# Designing a minibinder against a Paenibacillus glycosyltransferase

The target is an MGT family glycosyltransferase from Paenibacillus.

Target sequence: MPQLEVLQHADVFFTHGGMNSTSEGLYYGTPLAVIPVSADQPMVARRVSELRAGLALDLGELSPVLLRETAETLLAFPSFKQQAEVIGASFREAGGASKAAEVILQWRHASV

Starting binder: MSLKERLKKRKKHAVISFKLNSDRDLEIALELLAELIKNGFDGTLYLYTEDGPDEETLDFDPDIEEEEFEKKVEEFKKKIKKKKKKQ

Folding the sequences together gives this model.
């Protein structure tokens, strides 16, 4: 778990899309750049993008330009942070960080 | 002032947070850290194996000298190896 002091001052949050790190980033209202590597991380990346709380990146296409443009986009459009803050508030209302991970786990099990 | 110029004047802080399930996770996180340094970010690399006080972190600054960065990376790798062997 990242330290609270670090998360409270983060402008952007890069993660592979693990449930704990994703829930912590959103809990503190930080827009995400999700770089899925394996397991259920692609689904988490998709959900973050659909909720407009961040952007999903492809590991095979990473480059200095892509990373810079992603961070600039997340910073330039306040809607990403605003949406991350809305989701974070809902996590706090649901019972805090431990409940936030359970909510994201339900994203894995959602059915059409 | 362009968006690019405005962002260049702000010290942007990025957090990279990866749970280590494999050596690949560590290499990806270190590669991302190197790319963020090249792009002028200030920030924190946060790698963890479990929740709690045993977490290891690596901080970086875009102005860090290359030798100091490499030293910090090697020290971090040693810490991770020691932690894995104690389990």
């Amino acid at each position: 778990m990242p330290q609270l002091e670090v998360l409270q001052h983060a402008d952007v949050f890069f993660t592979h899309g693990g449930m704990n790190s994703t829930s912590e980033g959103l809990y503190y209202g930080t827009p995400l750049a999700v770089i899925p590597v394996s397991a259920d991380q692609p689904m988490v990346a998709r959900r973050v993008s659909e909720l407009r709380a961040g952007l999903a990146l492809d590991l095979g296409e990473l480059s200095p330009v892509l990373l810079r443009e992603t961070a600039e986009t997340l910073l330039a459009f306040p809607s990403f942070k605003q949406q991350a803050e809305v989701i974070g508030a809902s996590f706090r209302e649901a019972g805090g960080a431990s409940k936030a991970a359970e909510v994201i786990l339900q994203w894995r099990h959602a059915s059409v | 002032m362009s968006l690019k110029e405005r962002l260049k004047k702000r010290k942007k802080h990025a957090v990279i947070s990866f749970k280590l399930n494999s050596d690949r996770d560590l290499e990806i996180a270190l590669e991302l850290l190197a790319e963020l340094i090249k792009n002028g970010f200030d920030g924190t690399l946060y790698l963890y194996t479990e929740d709690g006080p045993d977490e290891e972190t690596l901080d970086f600054d875009p102005d860090i000298e290359e030798e100091e960065f490499e030293k910090k990376v090697e020290e971090f790798k040693k810490k991770i190896k020691k932690k894995k062997k104690k389990q």

Every structure and change in binding described here is computed by a prediction model, not measured.

## The first strand and its flanks

What happens if the binder takes Leu3→Asn, away from the target, and Glu55→Ile, at a loop residue hydrogen-bonded to target Met1? Predicted affinity holds steady, so the starting binder remains the parent, the design we build on. Ile55 only grazes Met1, but new hydrogen bonds elsewhere may compensate.

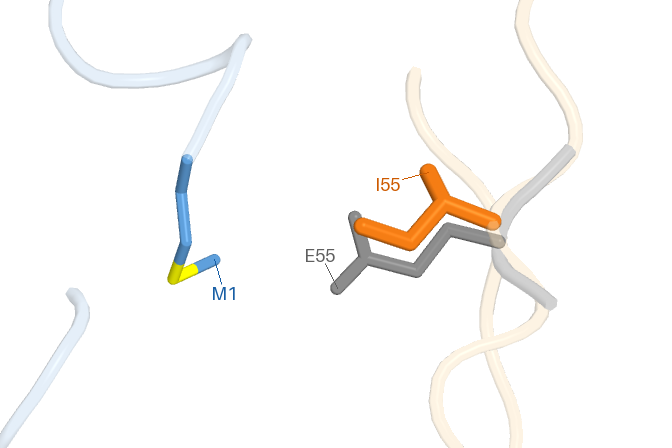
Glu55→Ile near target Met1, with the old binder overlaid on the new pose, the old side chain gray, the new orange and the target blue. Throughout, dashed lines are the polar contacts of just the one model drawn; the description keeps to bonds found in a majority of the models.

What about Leu3→Phe, Val15→Ala and Glu35→Val? On the binder's first strand, Val15 touches target Ala10 and Phe13; on its second helix, Glu35 meets target Pro64. Predicted affinity rises, making this the parent. Ala15 keeps the backbone bonds to target Val12 and Phe14, Val35 adds target Arg68, and Phe3 makes no lasting contact. Better helix packing may contribute, though no substitution is tested alone.

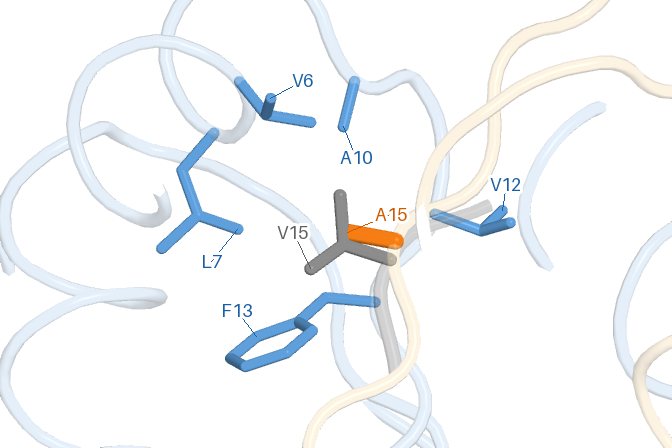
Val15→Ala beside target Ala10, Val12 and Phe13.

Suppose we combine Val35→Phe, beside target Pro64 and Arg68, with Tyr46→His, where the second strand covers target Pro2, Gln3 and Val6? Predicted affinity falls. Phe35 adds target Leu67, while His46 hydrogen-bonds to Gln3 but leaves Pro2 and Val6. Losing that nonpolar cover may be the cost.

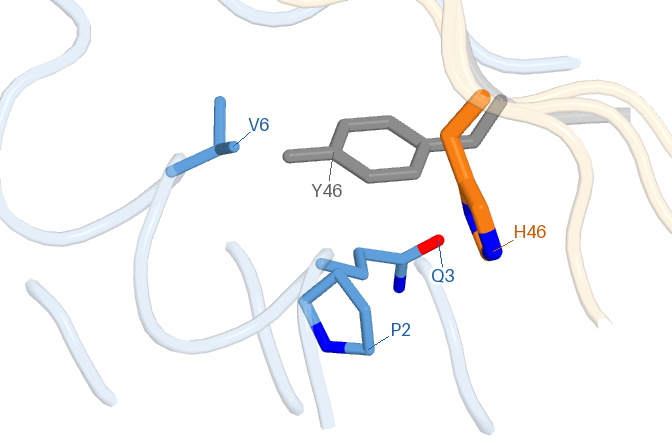
Tyr46→His beside target Pro2, Gln3 and Val6.

How does the binder respond to Ala14→Phe, at a residue skimming target Val12, plus Val35→Ala, beside target Pro64 and Arg68? Its predicted affinity drops. Phe14 rests on Val12, but Ala35 loses Arg68, and binder Ile16 and Leu32 leave target Phe14, suggesting looser hydrophobic packing.

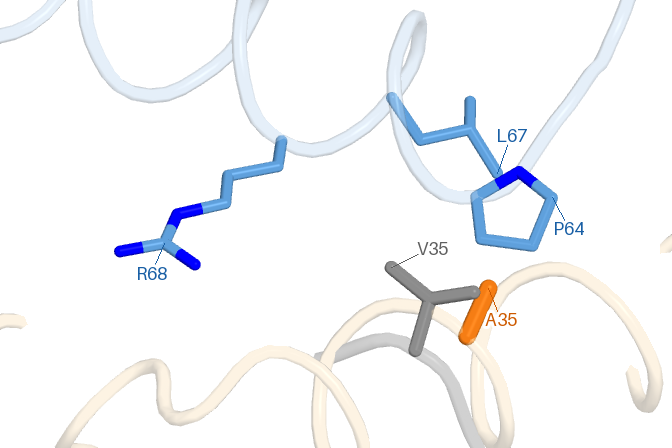
Val35→Ala beside target Pro64, Leu67 and Arg68.

What follows from Ala15→Ile, against target Phe13, and Tyr46→Pro, against target Pro2, Gln3 and Val6? Predicted affinity falls steeply. The binder cannot be placed reliably, leaving no contacts to interpret. Proline lacks a backbone NH and may disrupt the second strand, though Ile15 could share the blame.

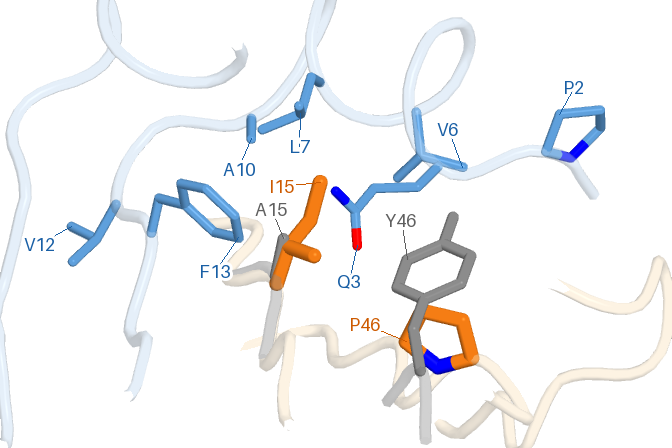
Ala15→Ile and Tyr46→Pro with target Gln3, Val6 and Phe13.

Binder Ile28 touches target Leu59, binder Phe41 lies on target Ala71 and Leu75, and binder Glu55 now has no stable partner. What do Ile28→Ala, Phe41→Tyr and Glu55→Gln do? They lower predicted affinity. Tyr41 keeps both partners and Gln55 brushes target Gln3, but Ala28 loses Leu59, a plausible cause.

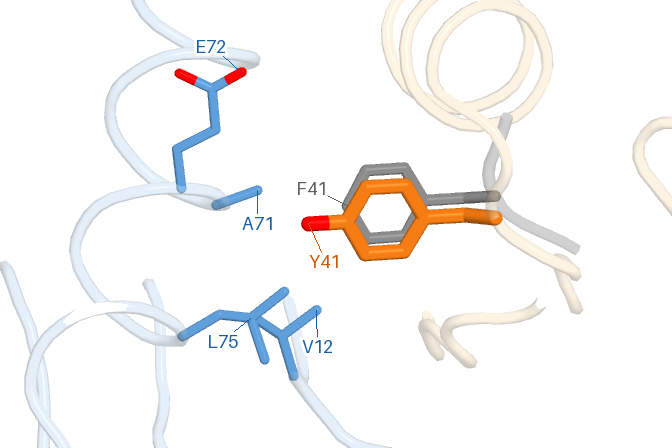
Phe41→Tyr beside target Ala71 and Leu75.

And Phe41→Asn with Tyr46→Trp, replacing the rings over target Leu75 and Val6 respectively? Predicted affinity falls. Trp46 reaches target Leu7 and Phe13, but Asn41 hardly meets Leu75, and binder Ser17 loses its bond to target Gln3. A small polar residue probably suits the patch around Leu75 poorly.

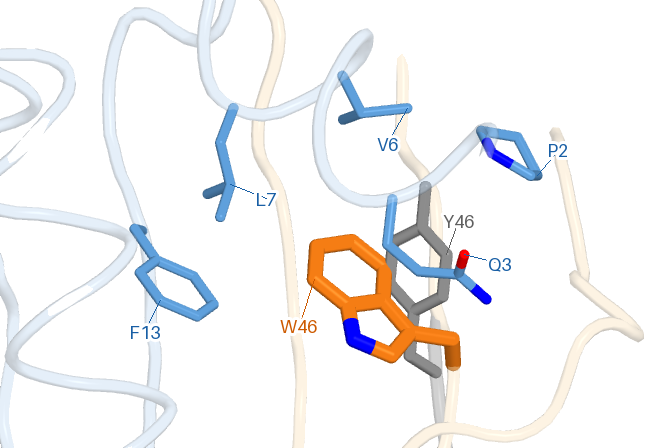
Tyr46→Trp among target Gln3, Val6, Leu7 and Phe13.

## Along the paired strands

What comes of Lys11→Arg, Lys12→His and Ala15→Met, at residues next to target Asp11, Leu75 and Phe13 respectively? Predicted affinity is about the same, and the parent stays. Met15 adds target Gln3, Val6 and Leu7, and His12 adds Asp11, while binder Ile16 leaves target Phe14. Position 15 apparently has room for a flexible chain.

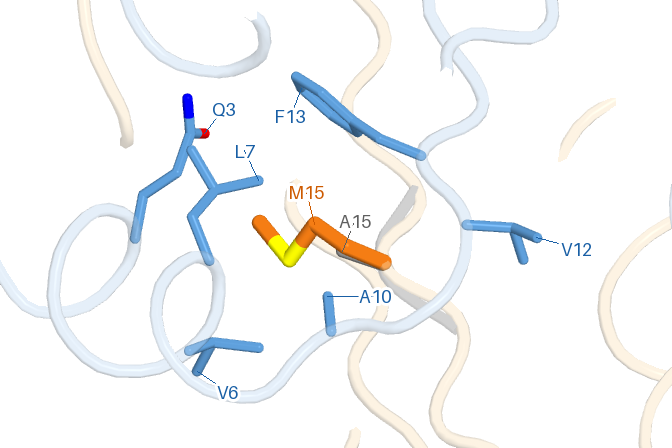
Ala15→Met among target Gln3, Val6, Leu7 and Phe13.

Binder His13 pairs its backbone with target Asp11 and Val12, and binder Leu32 sits against target Phe14 and Leu67. Where do His13→Ser and Leu32→Ile take us? Predicted affinity rises, and both carry forward. Their own contacts are unchanged, but binder Ser17 bonds to target Ser21 and binder Glu31 reaches Leu67, perhaps reflecting a subtly better fit.

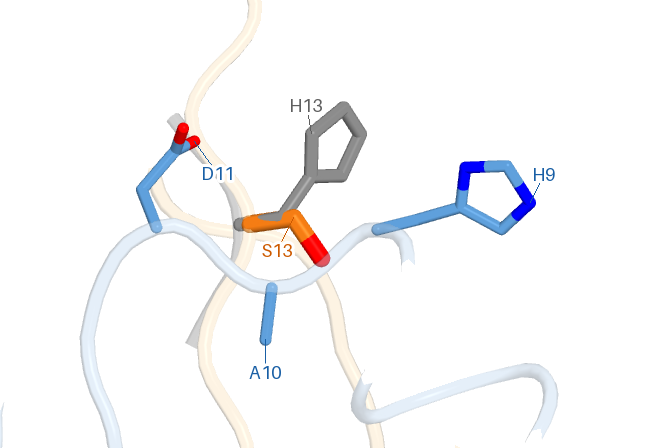
His13→Ser beside target His9, Ala10 and Asp11.

What would you expect from Ile16→Val, on target Phe14, and Gly52→Ala, at the fringe of target Met1? The result is lower predicted affinity. Val16 keeps Phe14 and Ala52 has no partner, while the second helix loses contacts with target Leu67 and Arg68. The shorter valine may alter how that helix settles.

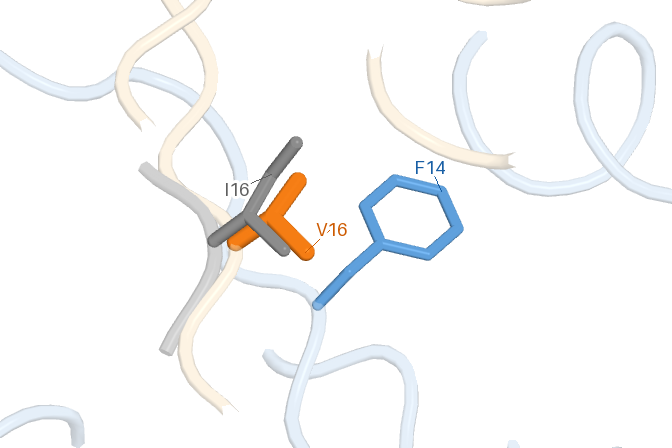
Ile16→Val beside target Phe14.

Binder Phe18 contacts target Thr15, His16 and Ile35, while binder Arg24 leans on target Leu59. How do Phe18→Gln and Arg24→Gln fare? Predicted affinity falls sharply. Gln18 only brushes His16, Gln24 loses Leu59, and binder Ser17 loses bonds to target Thr15 and Ser21. The ring probably anchors this end of the strand.

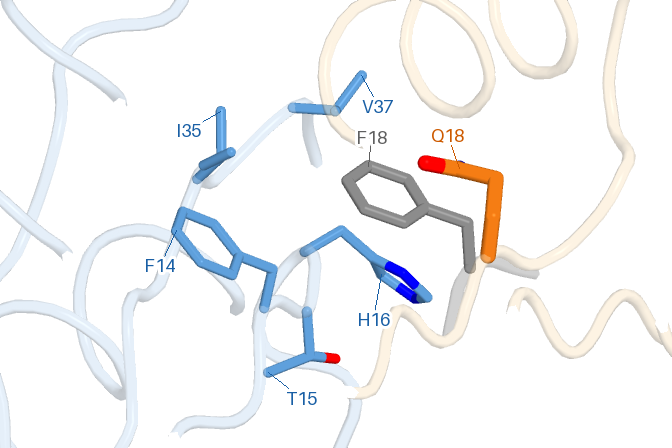
Phe18→Gln beside target Thr15, His16 and Ile35.

What of Asp25→Glu, just within reach of target Val37, and Tyr46→Phe, at a ring that covers the target's N-terminus and bonds to its Gln3 backbone? Predicted affinity climbs, giving a new parent. The longer Glu25 settles on Val37, Phe46 keeps most of the packing without the bond, and binder Lys4 forms a salt bridge with target Glu5. The hydroxyl seems dispensable.

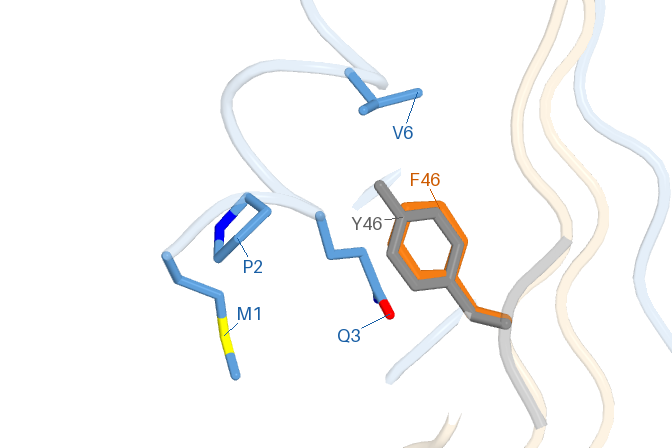
Tyr46→Phe beside target Pro2, Gln3 and Val6.

Binder Ser13, Ser17 and Lys19 all make backbone bonds along the target's strand and adjoining loops, and Ser17 also bonds to target Ser21. What happens with Ser13→Tyr, Ser17→Phe and Lys19→Ser? Predicted affinity barely moves, so the parent stands. Tyr13 gains target Val6 and Ala10, and Phe17 lies against Ser21, possibly offsetting lost bonds to target Ser21 and His16.

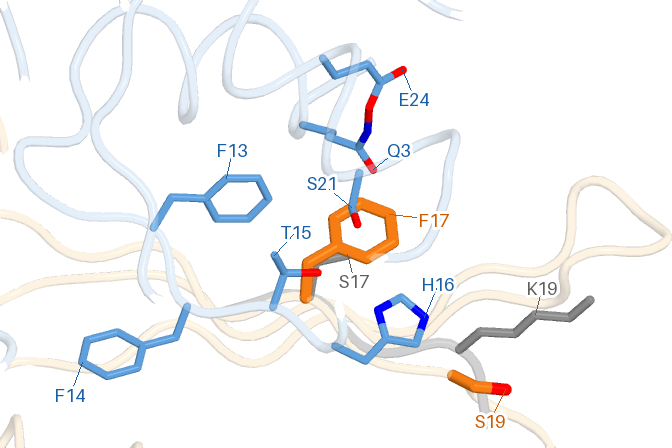
Ser17→Phe and Lys19→Ser near target Phe13, His16 and Ser21.

## The helices and the sheet beside them

How about Lys4→Ala, at the salt bridge to target Glu5, with Thr44→Val, on target Val6? Predicted affinity stays level, and neither is kept. Val44 retains Val6, and the bridge disappears. Either it matters little, or new bonds from binder Ser13 to target Asp11 compensate.

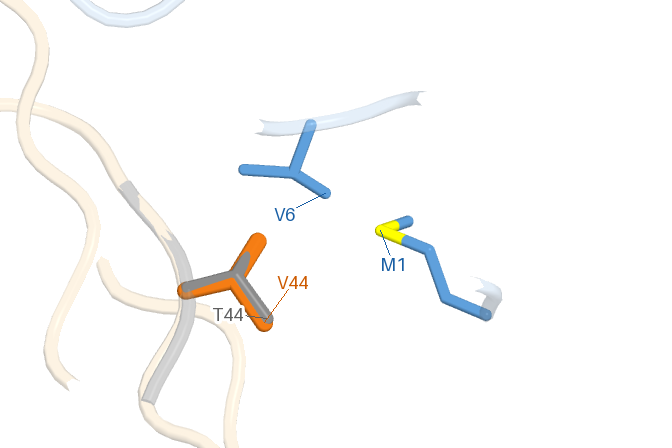
Thr44→Val beside target Met1 and Val6.

What if that lysine reverses charge, Lys4→Glu, alongside Ile28→Thr on target Leu59? Again predicted affinity is essentially unchanged, as is the parent. Thr28 still meets Leu59 and Glu4 has no steady partner, further suggesting that the bridge is optional.

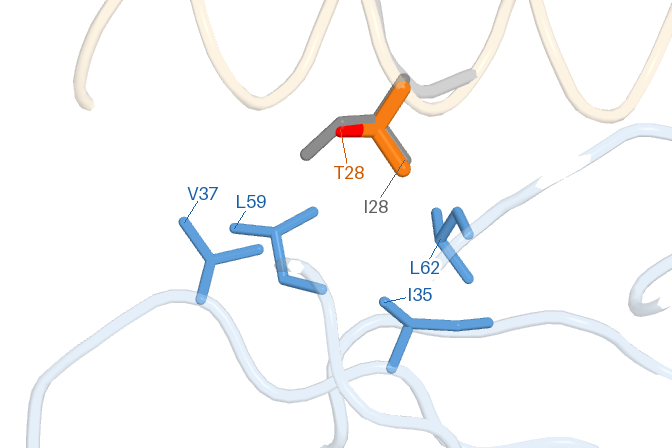
Ile28→Thr near target Ile35, Leu59 and Leu62.

Where do we land with Ala15→Arg, on target Phe13, and Phe18→Thr, on target Thr15, His16 and Ile35? Predicted affinity plunges. Arg15 forms a salt bridge with target Glu24, but Thr18 loses all the ring's contacts. Both designs lacking Phe18 fare badly, which implicates its loss, although neither isolates it.

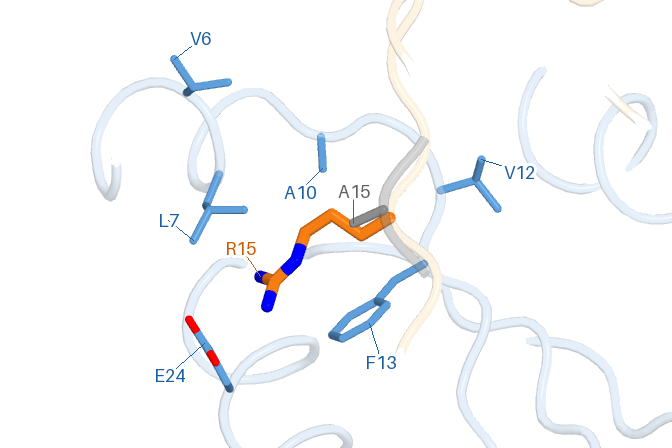
Ala15→Arg near target Leu7, Phe13 and Glu24.

What do you make of Ile28→Leu, on target Leu59, with Asp42→Asn, which has no target partner? Predicted affinity rises, and this becomes the parent. Leu28 lightly touches target Ile35, Leu59 and Leu62, Asn42 stays clear of the target, and binder Arg10 gains a salt bridge to target Asp11. These contacts offer no clear explanation.

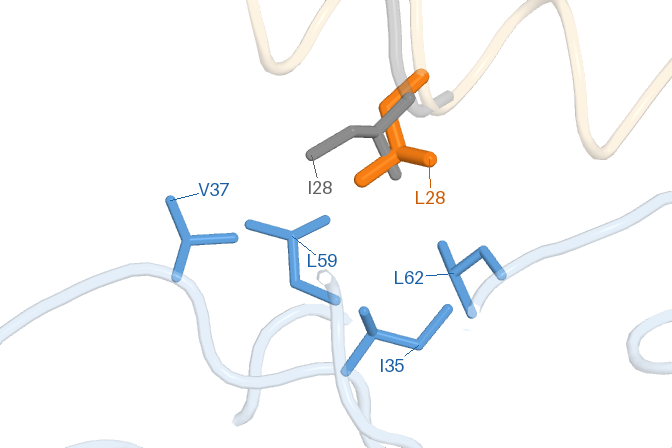
Ile28→Leu near target Ile35, Leu59 and Leu62.

Suppose Ser13→His and Ile32→Leu restore the starting residues beside target Asp11 and Phe14 respectively? Predicted affinity falls a long way. Both positions keep their partners, though binder Arg10 loses its bridge. This supports the earlier preference for serine and isoleucine together, without showing which matters.

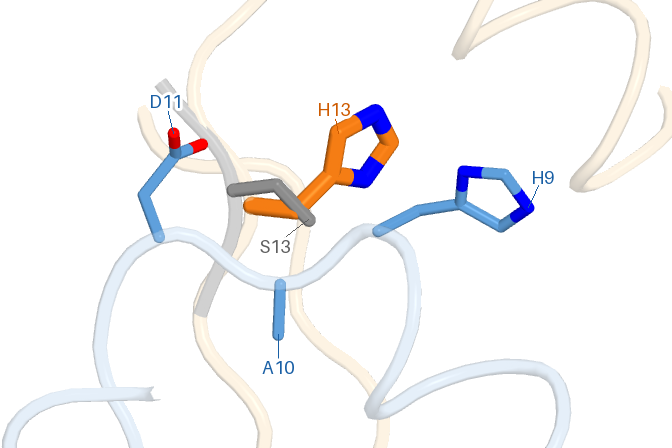
Ser13→His beside target His9, Ala10 and Asp11.

And what of Lys12→Arg, on target Leu75, with Ser13→Lys, paired with target Asp11 and Val12? Predicted affinity declines. Local contacts persist, while farther away binder Phe18 leaves target Ile35 and binder Ile32 meets it. The binder may have shifted, but the cause is uncertain.

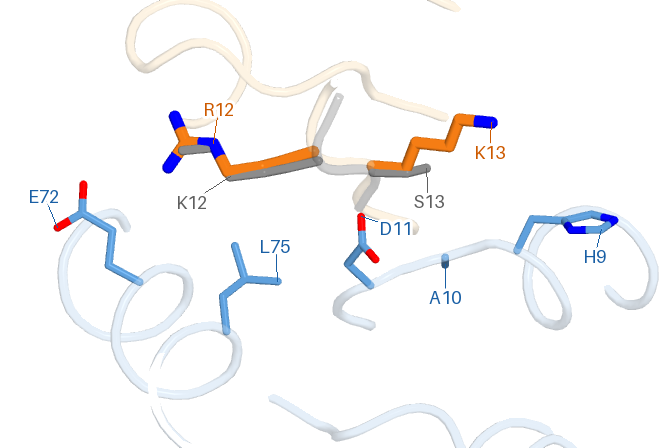
Ser13→Lys and Lys12→Arg near target Asp11 and Leu75.

## The interface as a whole

The best design carries Leu3→Phe, His13→Ser, Val15→Ala, Asp25→Glu, Ile28→Leu, Leu32→Ile, Glu35→Val, Asp42→Asn and Tyr46→Phe, and its predicted affinity is far above the starting binder's.

Its sequence: MSFKERLKKRKKSAAISFKLNSDRELELALEILAVLIKNGFNGTLFLYTEDGPDEETLDFDPDIEEEEFEKKVEEFKKKIKKKKKKQ

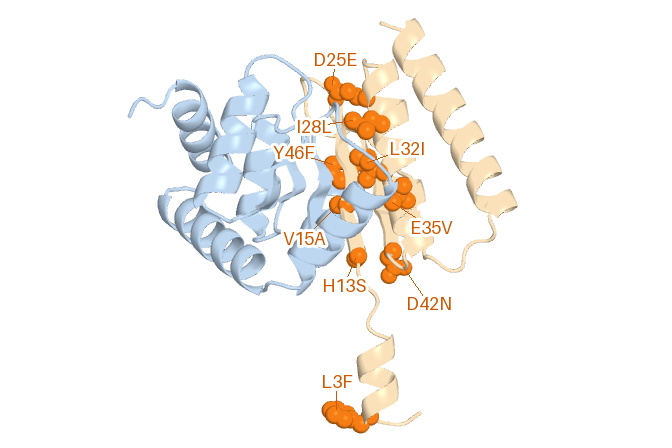
The final complex, with the target pale blue, the binder pale orange and side chains that differ from the start as orange spheres.

What does this target want? The predictions favor a binder strand whose residues 13, 15 and 17 make backbone bonds along target Asp11 to Thr15. Small side chains serve there, though some larger ones are tolerated. At the strand's end, they favor an aromatic ring, binder Phe18, against target Thr15, His16 and Ile35.

On either side, they favor nonpolar packing: binder Ile16 and Ile32 on target Phe14, binder Val35 on target Pro64, binder Phe41 on target Ala71 and Leu75, and binder Phe46 by target Gln3 and Phe13. Binder position 28 seems to need enough length to reach target Leu59.

In the binder, the predictions argue against a polar residue at 18, proline at 46, and His13 together with Leu32, and less strongly against smaller side chains at 16, 35 or 41. Since substitutions always come in groups here, each single-position preference remains an inference.